# Variants of a minibinder against Escherichia coli CyaY

The target is the iron-sulfur cluster assembly protein CyaY from Escherichia coli.

Target sequence: MNDSEFHRLADQLWLTIEERLDDWDGDSDIDCEINGGVLTITFENGSKIIINRQEPLHQVWLATKQGGYHFDLKGDEWICDRSGETFWDLLEQAATQQAGETVSFR

Starting binder sequence: SEKEEMRKILLEIFRKLIKKIGDFDKANSKLLEAAEAIRPYTNLSLAELFEIAGEVYKEGKEEFERNQ

Folding the sequences together gives this model.
Amino acid sequence: MNDSEFHRLADQLWLTIEERLDDWDGDSDIDCEINGGVLTITFENGSKIIINRQEPLHQVWLATKQGGYHFDLKGDEWICDRSGETFWDLLEQAATQQAGETVSFR
Amino acid sequence: SEKEEMRKILLEIFRKLIKKIGDFDKANSKLLEAAEAIRPYTNLSLAELFEIAGEVYKEGKEEFERNQ
């Protein structure tokens, strides 16, 4: 994967998250903000999820209340380099815990 | 506050990184690595450190570009 391809795929990932949360219709407030390529999710209890691009490594980095995770693109999925879990599974698990209600991005 | 102190530390680190490396993406990569390495020595969560790092990146990049 080259740098341009990483940028495009990461942009798609950021856009998917932003669009889902802009359309969020759950019981609790969830705010999404993108600044300088960093995506910040803020929950009603004040906790956050931060999603970064690790450009030189072609990785996506996720920081949640539960922990931090690094993802490689394997085929068409972002896969955690330590656990093998998908980005969506880990994001949904953290967002659900931090929102106090089920949050899905898929 | 601990956040204010950490912001000052990370901004100084980023200024040195960008001056030495000359590439924003590579300097940011090193900044995020530093934030992860510092995490066990602070009361701040990783999410808080990454939020501060993002603010530092934006400020440091704008500062560097202004001085070109």

All structures and binding changes described here are computational predictions, not experimental observations.

## 1. N28→R

In the starting binder, which is the first parent, N28 of helix 2 only grazes target R53. The N28→R variant is predicted to bind less tightly than the parent. The arginine forms hydrogen bonds with target N52 and the backbone of target R53, while binder E36 gains packing against target H70 and binder D25 loses it against target E55. These contacts do not readily explain the decline.

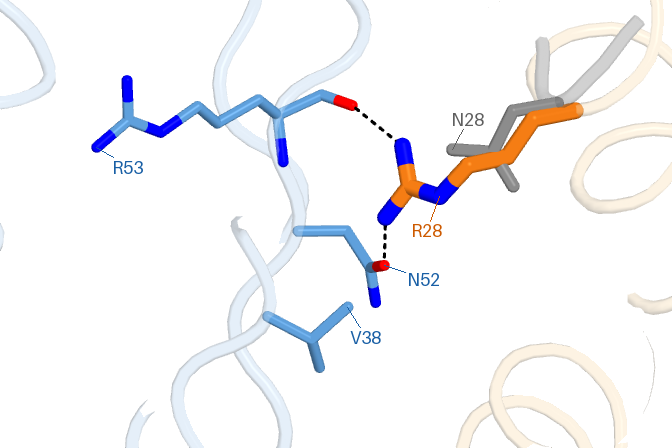
N28→R near target V38, N52 and R53, with the old side chain in gray, the new one in orange and target residues in blue. The close-ups each come from a single predicted structure, whose polar contacts are dashed; a bond that most other predictions lack is treated as absent in the text.

## 2. D25→R

Binder D25, in helix 2, rests against the like-charged target E55. D25→R in the binder weakens predicted binding. The arginine nevertheless forms a salt bridge with target E55 and a hydrogen bond with target H7, so complementary charge here is apparently not sufficient. The cost of ordering a long, bulky side chain may outweigh it.

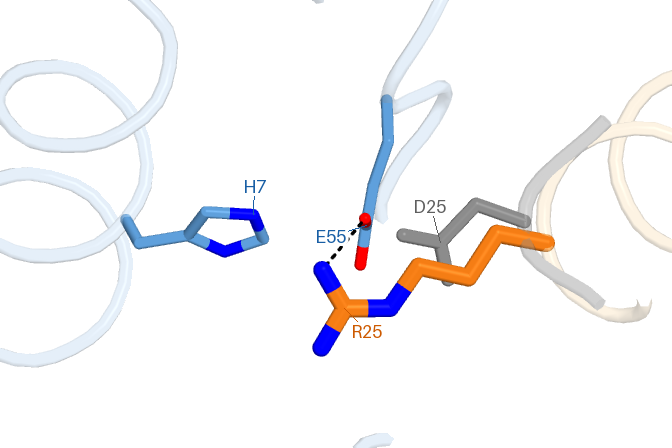
D25→R with target H7 and E55.

## 3. E36→Y and A47→F

Binder E36, in helix 2, lies against target W61 and hydrogen-bonds to target H70, while binder A47, in helix 3, touches target A63. Together, E36→Y and A47→F are computed to be a strongly affinity-reducing change. The binder cannot be placed reliably on the target. The aromatic rings may crowd the interface, but their effects cannot be separated.

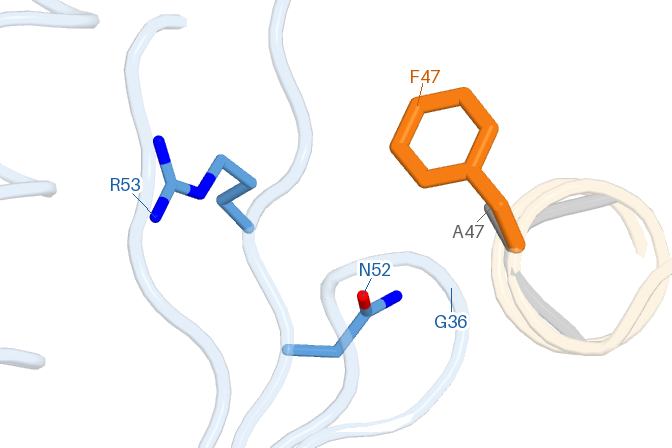
A47→F with target G36, N52 and R53, the parent superposed on the variant's pose.

## 4. L46→M

Binder L46, in helix 3, contacts A63 on a target strand. In the L46→M variant, predicted recognition of the target is greatly improved. The methionine keeps that contact and extends to target G67 and G68. Binder A47 gains a backbone-to-backbone hydrogen bond with target T64, and binder E33 and E36 settle against target W61 and H70, respectively. A flexible, unbranched chain probably fits this patch of small residues better, letting the binder sit closer. This design becomes the parent.

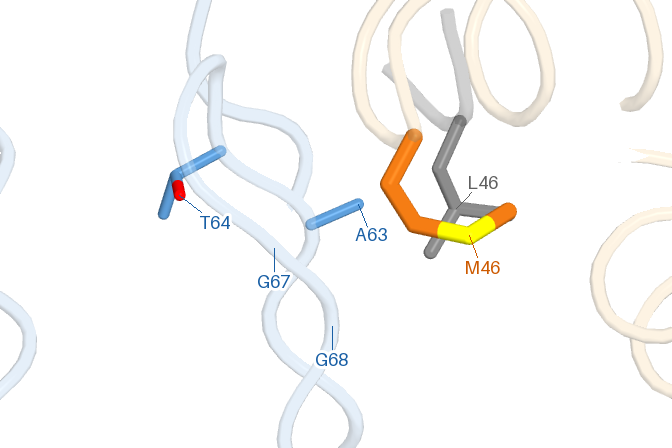
L46→M with target A63, T64, G67 and G68.

## 5. D25→K and S45→D

Binder D25 still faces the acidic target E55, and S45, in a binder loop, touches K65 in a target loop. The variant with D25→K and S45→D is predicted to bind far more tightly than the parent. Both positions keep their packing and add salt bridges, K25 to target E55 and D45 to target K65. Better charge matching is the likely cause, although neither mutation can be credited alone. Both are carried forward in the new parent.

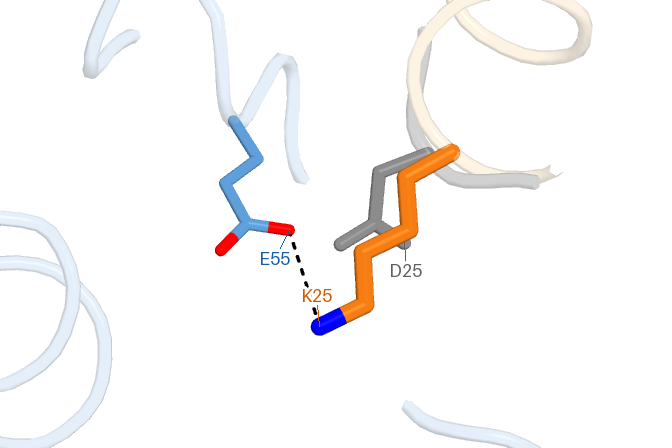
D25→K with target E55.

## 6. K26→Q

Binder K26, in helix 2, makes only marginal contact with target P56. K26→Q leaves modelled binding essentially as it is. The glutamine is equally peripheral, which may explain the tolerance. Elsewhere, binder F50 gains contact with target N52, and binder E36 loses contact with target W61. The parent is retained.

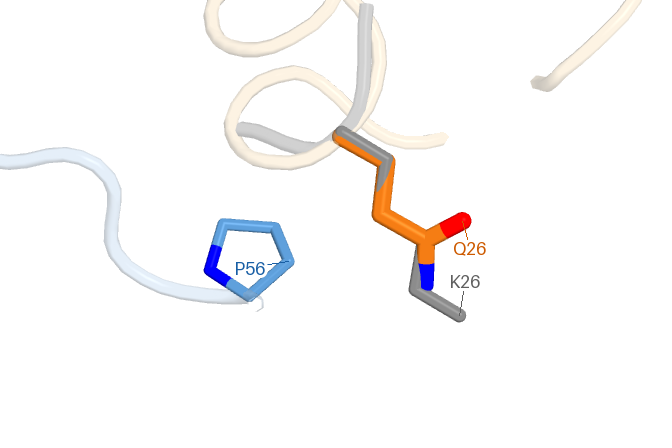
K26→Q with target P56.

## 7. R39→S

Binder R39, in helix 2, brushes target Q66. R39→S is predicted to be an affinity-reducing change. The serine has no lasting contact with the target, but the arginine has so little that direct contacts do not account for the result.

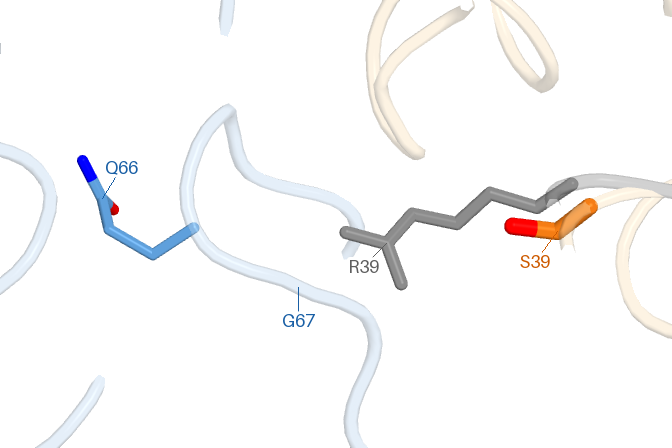
R39→S with target Q66 and G67.

## 8. E36→M

Binder E36 lies against the target strand residues W61 and H70 and hydrogen-bonds to the latter. In the E36→M variant, computed recognition of the target is much poorer than in the parent. The methionine touches target G68 and H70 without the hydrogen bond. Contacts also shift along helix 2, where binder S29 loses its backbone hydrogen bond to target Q54 and its packing against target P56. The glutamate's polar link may help position the whole helix.

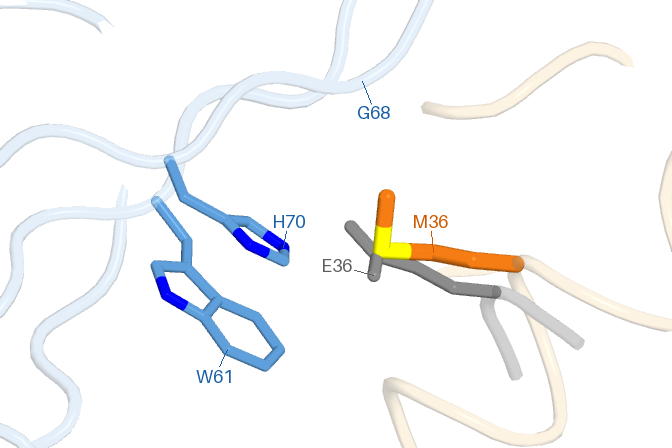
E36→M with target W61, G68 and H70.

## 9. K25→H and R39→Y

Binder K25 forms a salt bridge with target E55, and binder R39 skims target Q66. The variant with K25→H and R39→Y is expected to bind about as tightly as the parent, which is retained. Neither new residue keeps a steady target contact. Unless the mutations offset each other, the salt bridge seems dispensable, and position 39 seems to accept a large tyrosine better than a small serine.

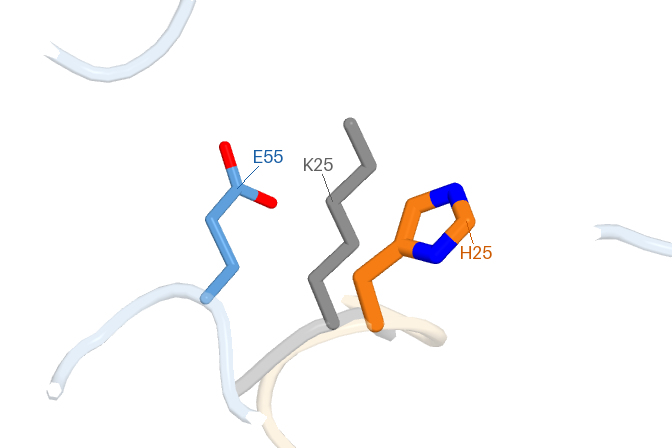
K25→H with target E55.

## 10. K25→D and L32→M

Binder K25 pairs with target E55, while binder L32, also in helix 2, sits against target N52 and W61. K25→D and L32→M together weaken predicted binding. The aspartate gives up the salt bridge and touches target P56, and the methionine contacts only target W61. Binder S29 loses its backbone hydrogen bond to target Q54 and its contact with target P56. Returning an acid near target E55 is a plausible cause, though this design does not isolate it.

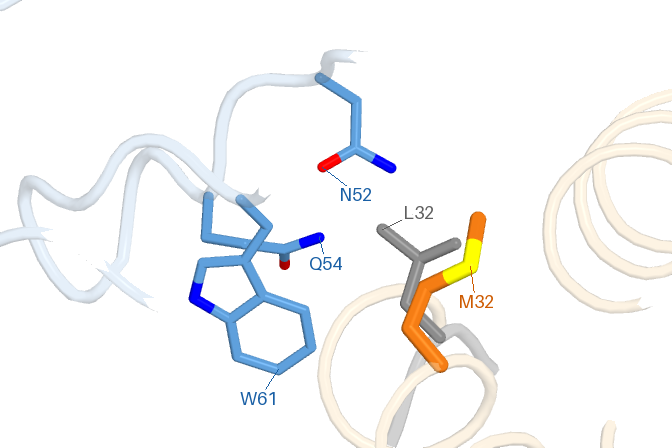
L32→M with target N52, Q54 and W61.

## 11. K25→H and E51→Y

Binder K25 and E51, the latter in helix 3, form salt bridges with target E55 and K48, respectively. K25→H with E51→Y is modelled as a roughly affinity-neutral change. The histidine hydrogen-bonds to target E55, and the tyrosine lies across target T40, K48 and I50. These interactions may make up for the lost ion pairs. Neither mutation is kept.

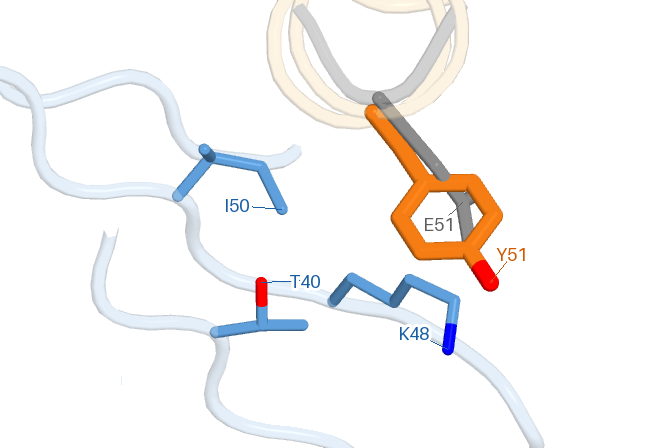
E51→Y with target T40, K48 and I50.

## 12. L32→P

Binder L32 meets target N52 and W61 from the middle of helix 2. In the L32→P variant, predicted recognition of the target is far poorer than in the parent. No dependable binding arrangement emerges. Proline lacks the backbone amide hydrogen that a helix needs, so it probably distorts a segment carrying much of the interface.

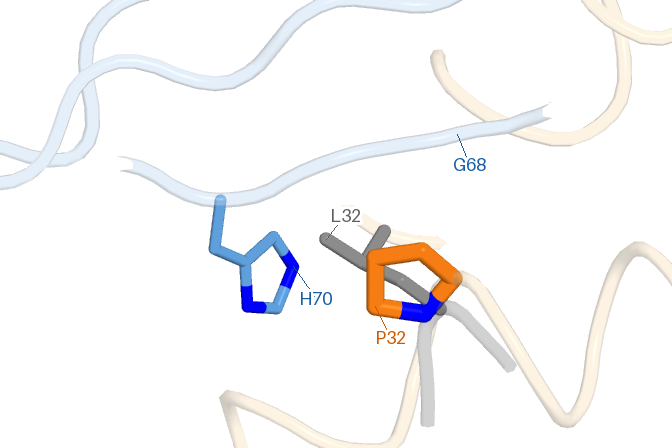
L32→P with target G68 and H70, the parent superposed on the variant's pose.

## 13. E51→Y

Binder E51 both rests against target K48 and pairs with its charge. The E51→Y variant is computed to bind about as tightly as the parent, which stays in place. The ring again covers target T40, K48 and I50, suggesting an even trade of a salt bridge for broader packing. Comparison with design 11 implies that K25→H also has little effect.

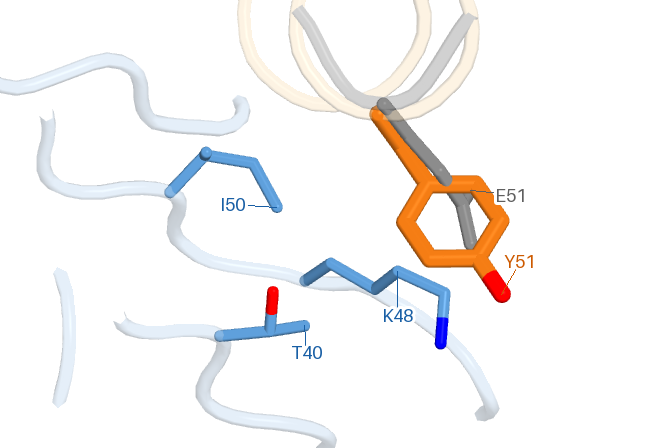
E51→Y beside target T40, K48 and I50.

## 14. S29→I

Binder S29, in helix 2, hydrogen-bonds to target Q54 through its side chain and backbone, and touches target P56. S29→I slightly strengthens predicted binding. The isoleucine exchanges those hydrogen bonds for packing against target Q54, P56, L57 and W61. Binder K25 and K26 now reach target P56, and binder E51 reaches target I50. However, binder K25, L32 and E36 lose packing against target E55, N52 and W61, respectively. Covering a largely nonpolar patch probably just outweighs the losses. This design becomes the parent.

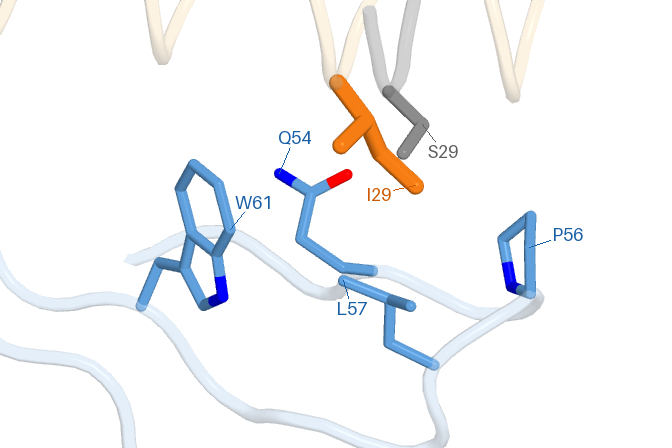
S29→I with target Q54, P56, L57 and W61.

## 15. K25→D and A47→E

Binder K25 pairs with target E55 and touches target P56. Binder A47 sits against target K48 and T64, with a backbone hydrogen bond to the latter. K25→D with A47→E is predicted to be a strongly affinity-reducing change. The salt bridge to target E55 disappears, while E47 keeps the alanine's contacts and adds a hydrogen bond to the backbone of target K48. Binder M46 and E51 lose contact with target A63 and I50, respectively. Repulsion at position 25 and crowding at position 47 could both contribute.

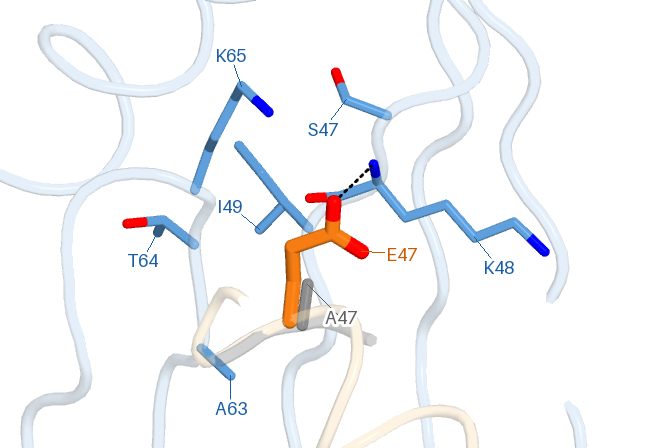
A47→E with target S47, K48, I49, A63, T64 and K65.

## 16. E36→V

In this parent, binder E36 engages the target through its hydrogen bond to H70. In the E36→V variant, modelled recognition of the target is much poorer. The valine makes no stable target contact, binder I29 and E33 both lose target W61, and binder E51 loses target I50. As with methionine, removing the polar link appears to unsettle other parts of the interface.

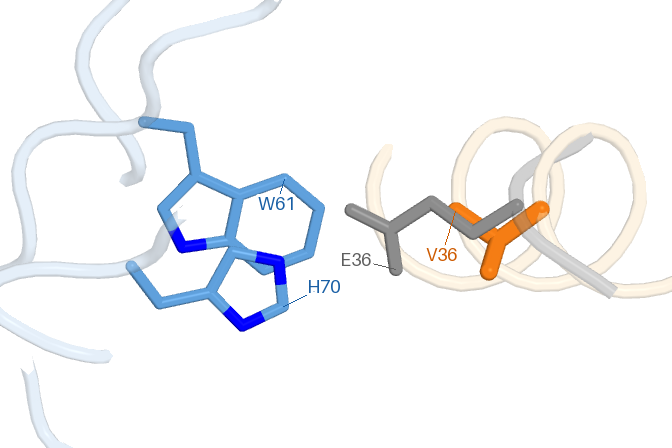
E36→V with target W61 and H70.

## 17. L32→M

Binder L32 now contacts only target W61. The L32→M variant is predicted to bind about as tightly as the parent and is not carried forward. The methionine touches target N52 and W61, while binder K25 regains packing against target E55 and binder E33 loses it against target W61. Either hydrophobic, helix-compatible residue seems to serve. This points to K25→D as the likelier liability in design 10, although the parents differ.

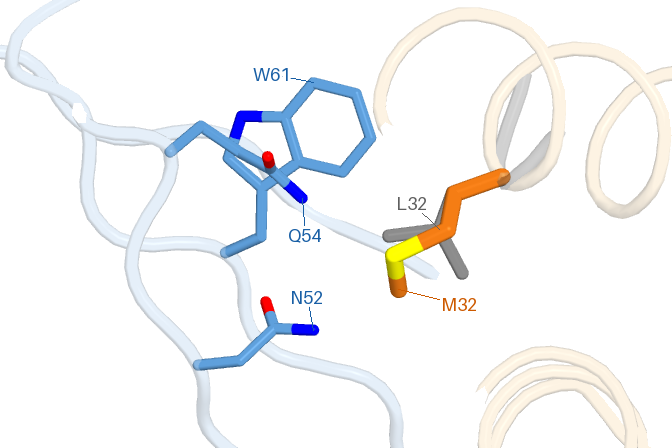
L32→M beside target N52, Q54 and W61.

## 18. E12→K

Binder E12, in helix 1, has no persistent target contact. E12→K leaves predicted binding about the same. The lysine also finds no partner, so the charge reversal is probably too remote to matter. The parent is retained.

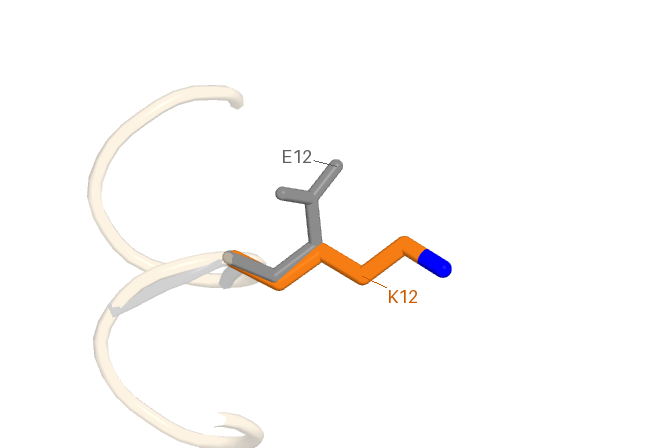
E12→K, with no target residue near enough to be drawn.

## 19. F50→Y

Binder F50, in helix 3, lies on the target strand residues I50, W61 and A63. F50→Y is computed to be an approximately affinity-neutral change and is not kept. The tyrosine preserves these contacts and adds target N52, while binder E51 loses contact with target I50. The shared aromatic ring probably supplies the useful packing, with little net contribution from the hydroxyl.

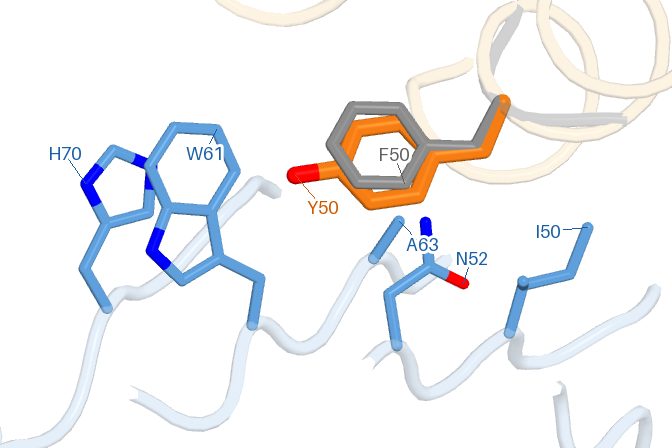
F50→Y with target I50, N52, W61, A63 and H70.

## Final design and target preferences

The best design overall is design 14, which carries D25→K, S29→I, S45→D and L46→M. It is predicted to bind far more tightly than the starting binder, with a confidently modelled interface.

Final binder sequence: SEKEEMRKILLEIFRKLIKKIGDFKKANIKLLEAAEAIRPYTNLDMAELFEIAGEVYKEGKEEFERNQ

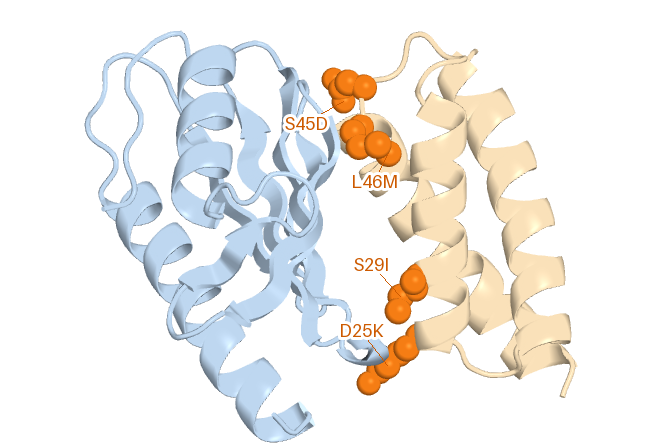
The final complex, with the target in pale blue, the binder in pale orange and side chains that differ from the start as orange spheres.

The predictions favor a binder whose helices 2 and 3 cover the target's exposed strands and nearby P56 and L57 with nonpolar side chains. In the binder, this means methionine at 46 over the target's alanine and glycine patch, phenylalanine or tyrosine at 50, leucine or methionine at 32 and, by a small margin, isoleucine at 29.

Around this core, they favor binder E36 hydrogen-bonded to target H70, and the combination of binder K25 and D45 opposite target E55 and K65. Histidine appears acceptable at binder position 25, and either glutamate or tyrosine at 51. Binder positions 12 and 26 tolerate the mutations tried.

The predictions disfavor proline at binder position 32, nonpolar replacements at 36, arginine at 25 or 28, and serine at 39. An acid at 25 and residues larger than alanine at 47 also look unfavorable, although that evidence comes only from paired mutations.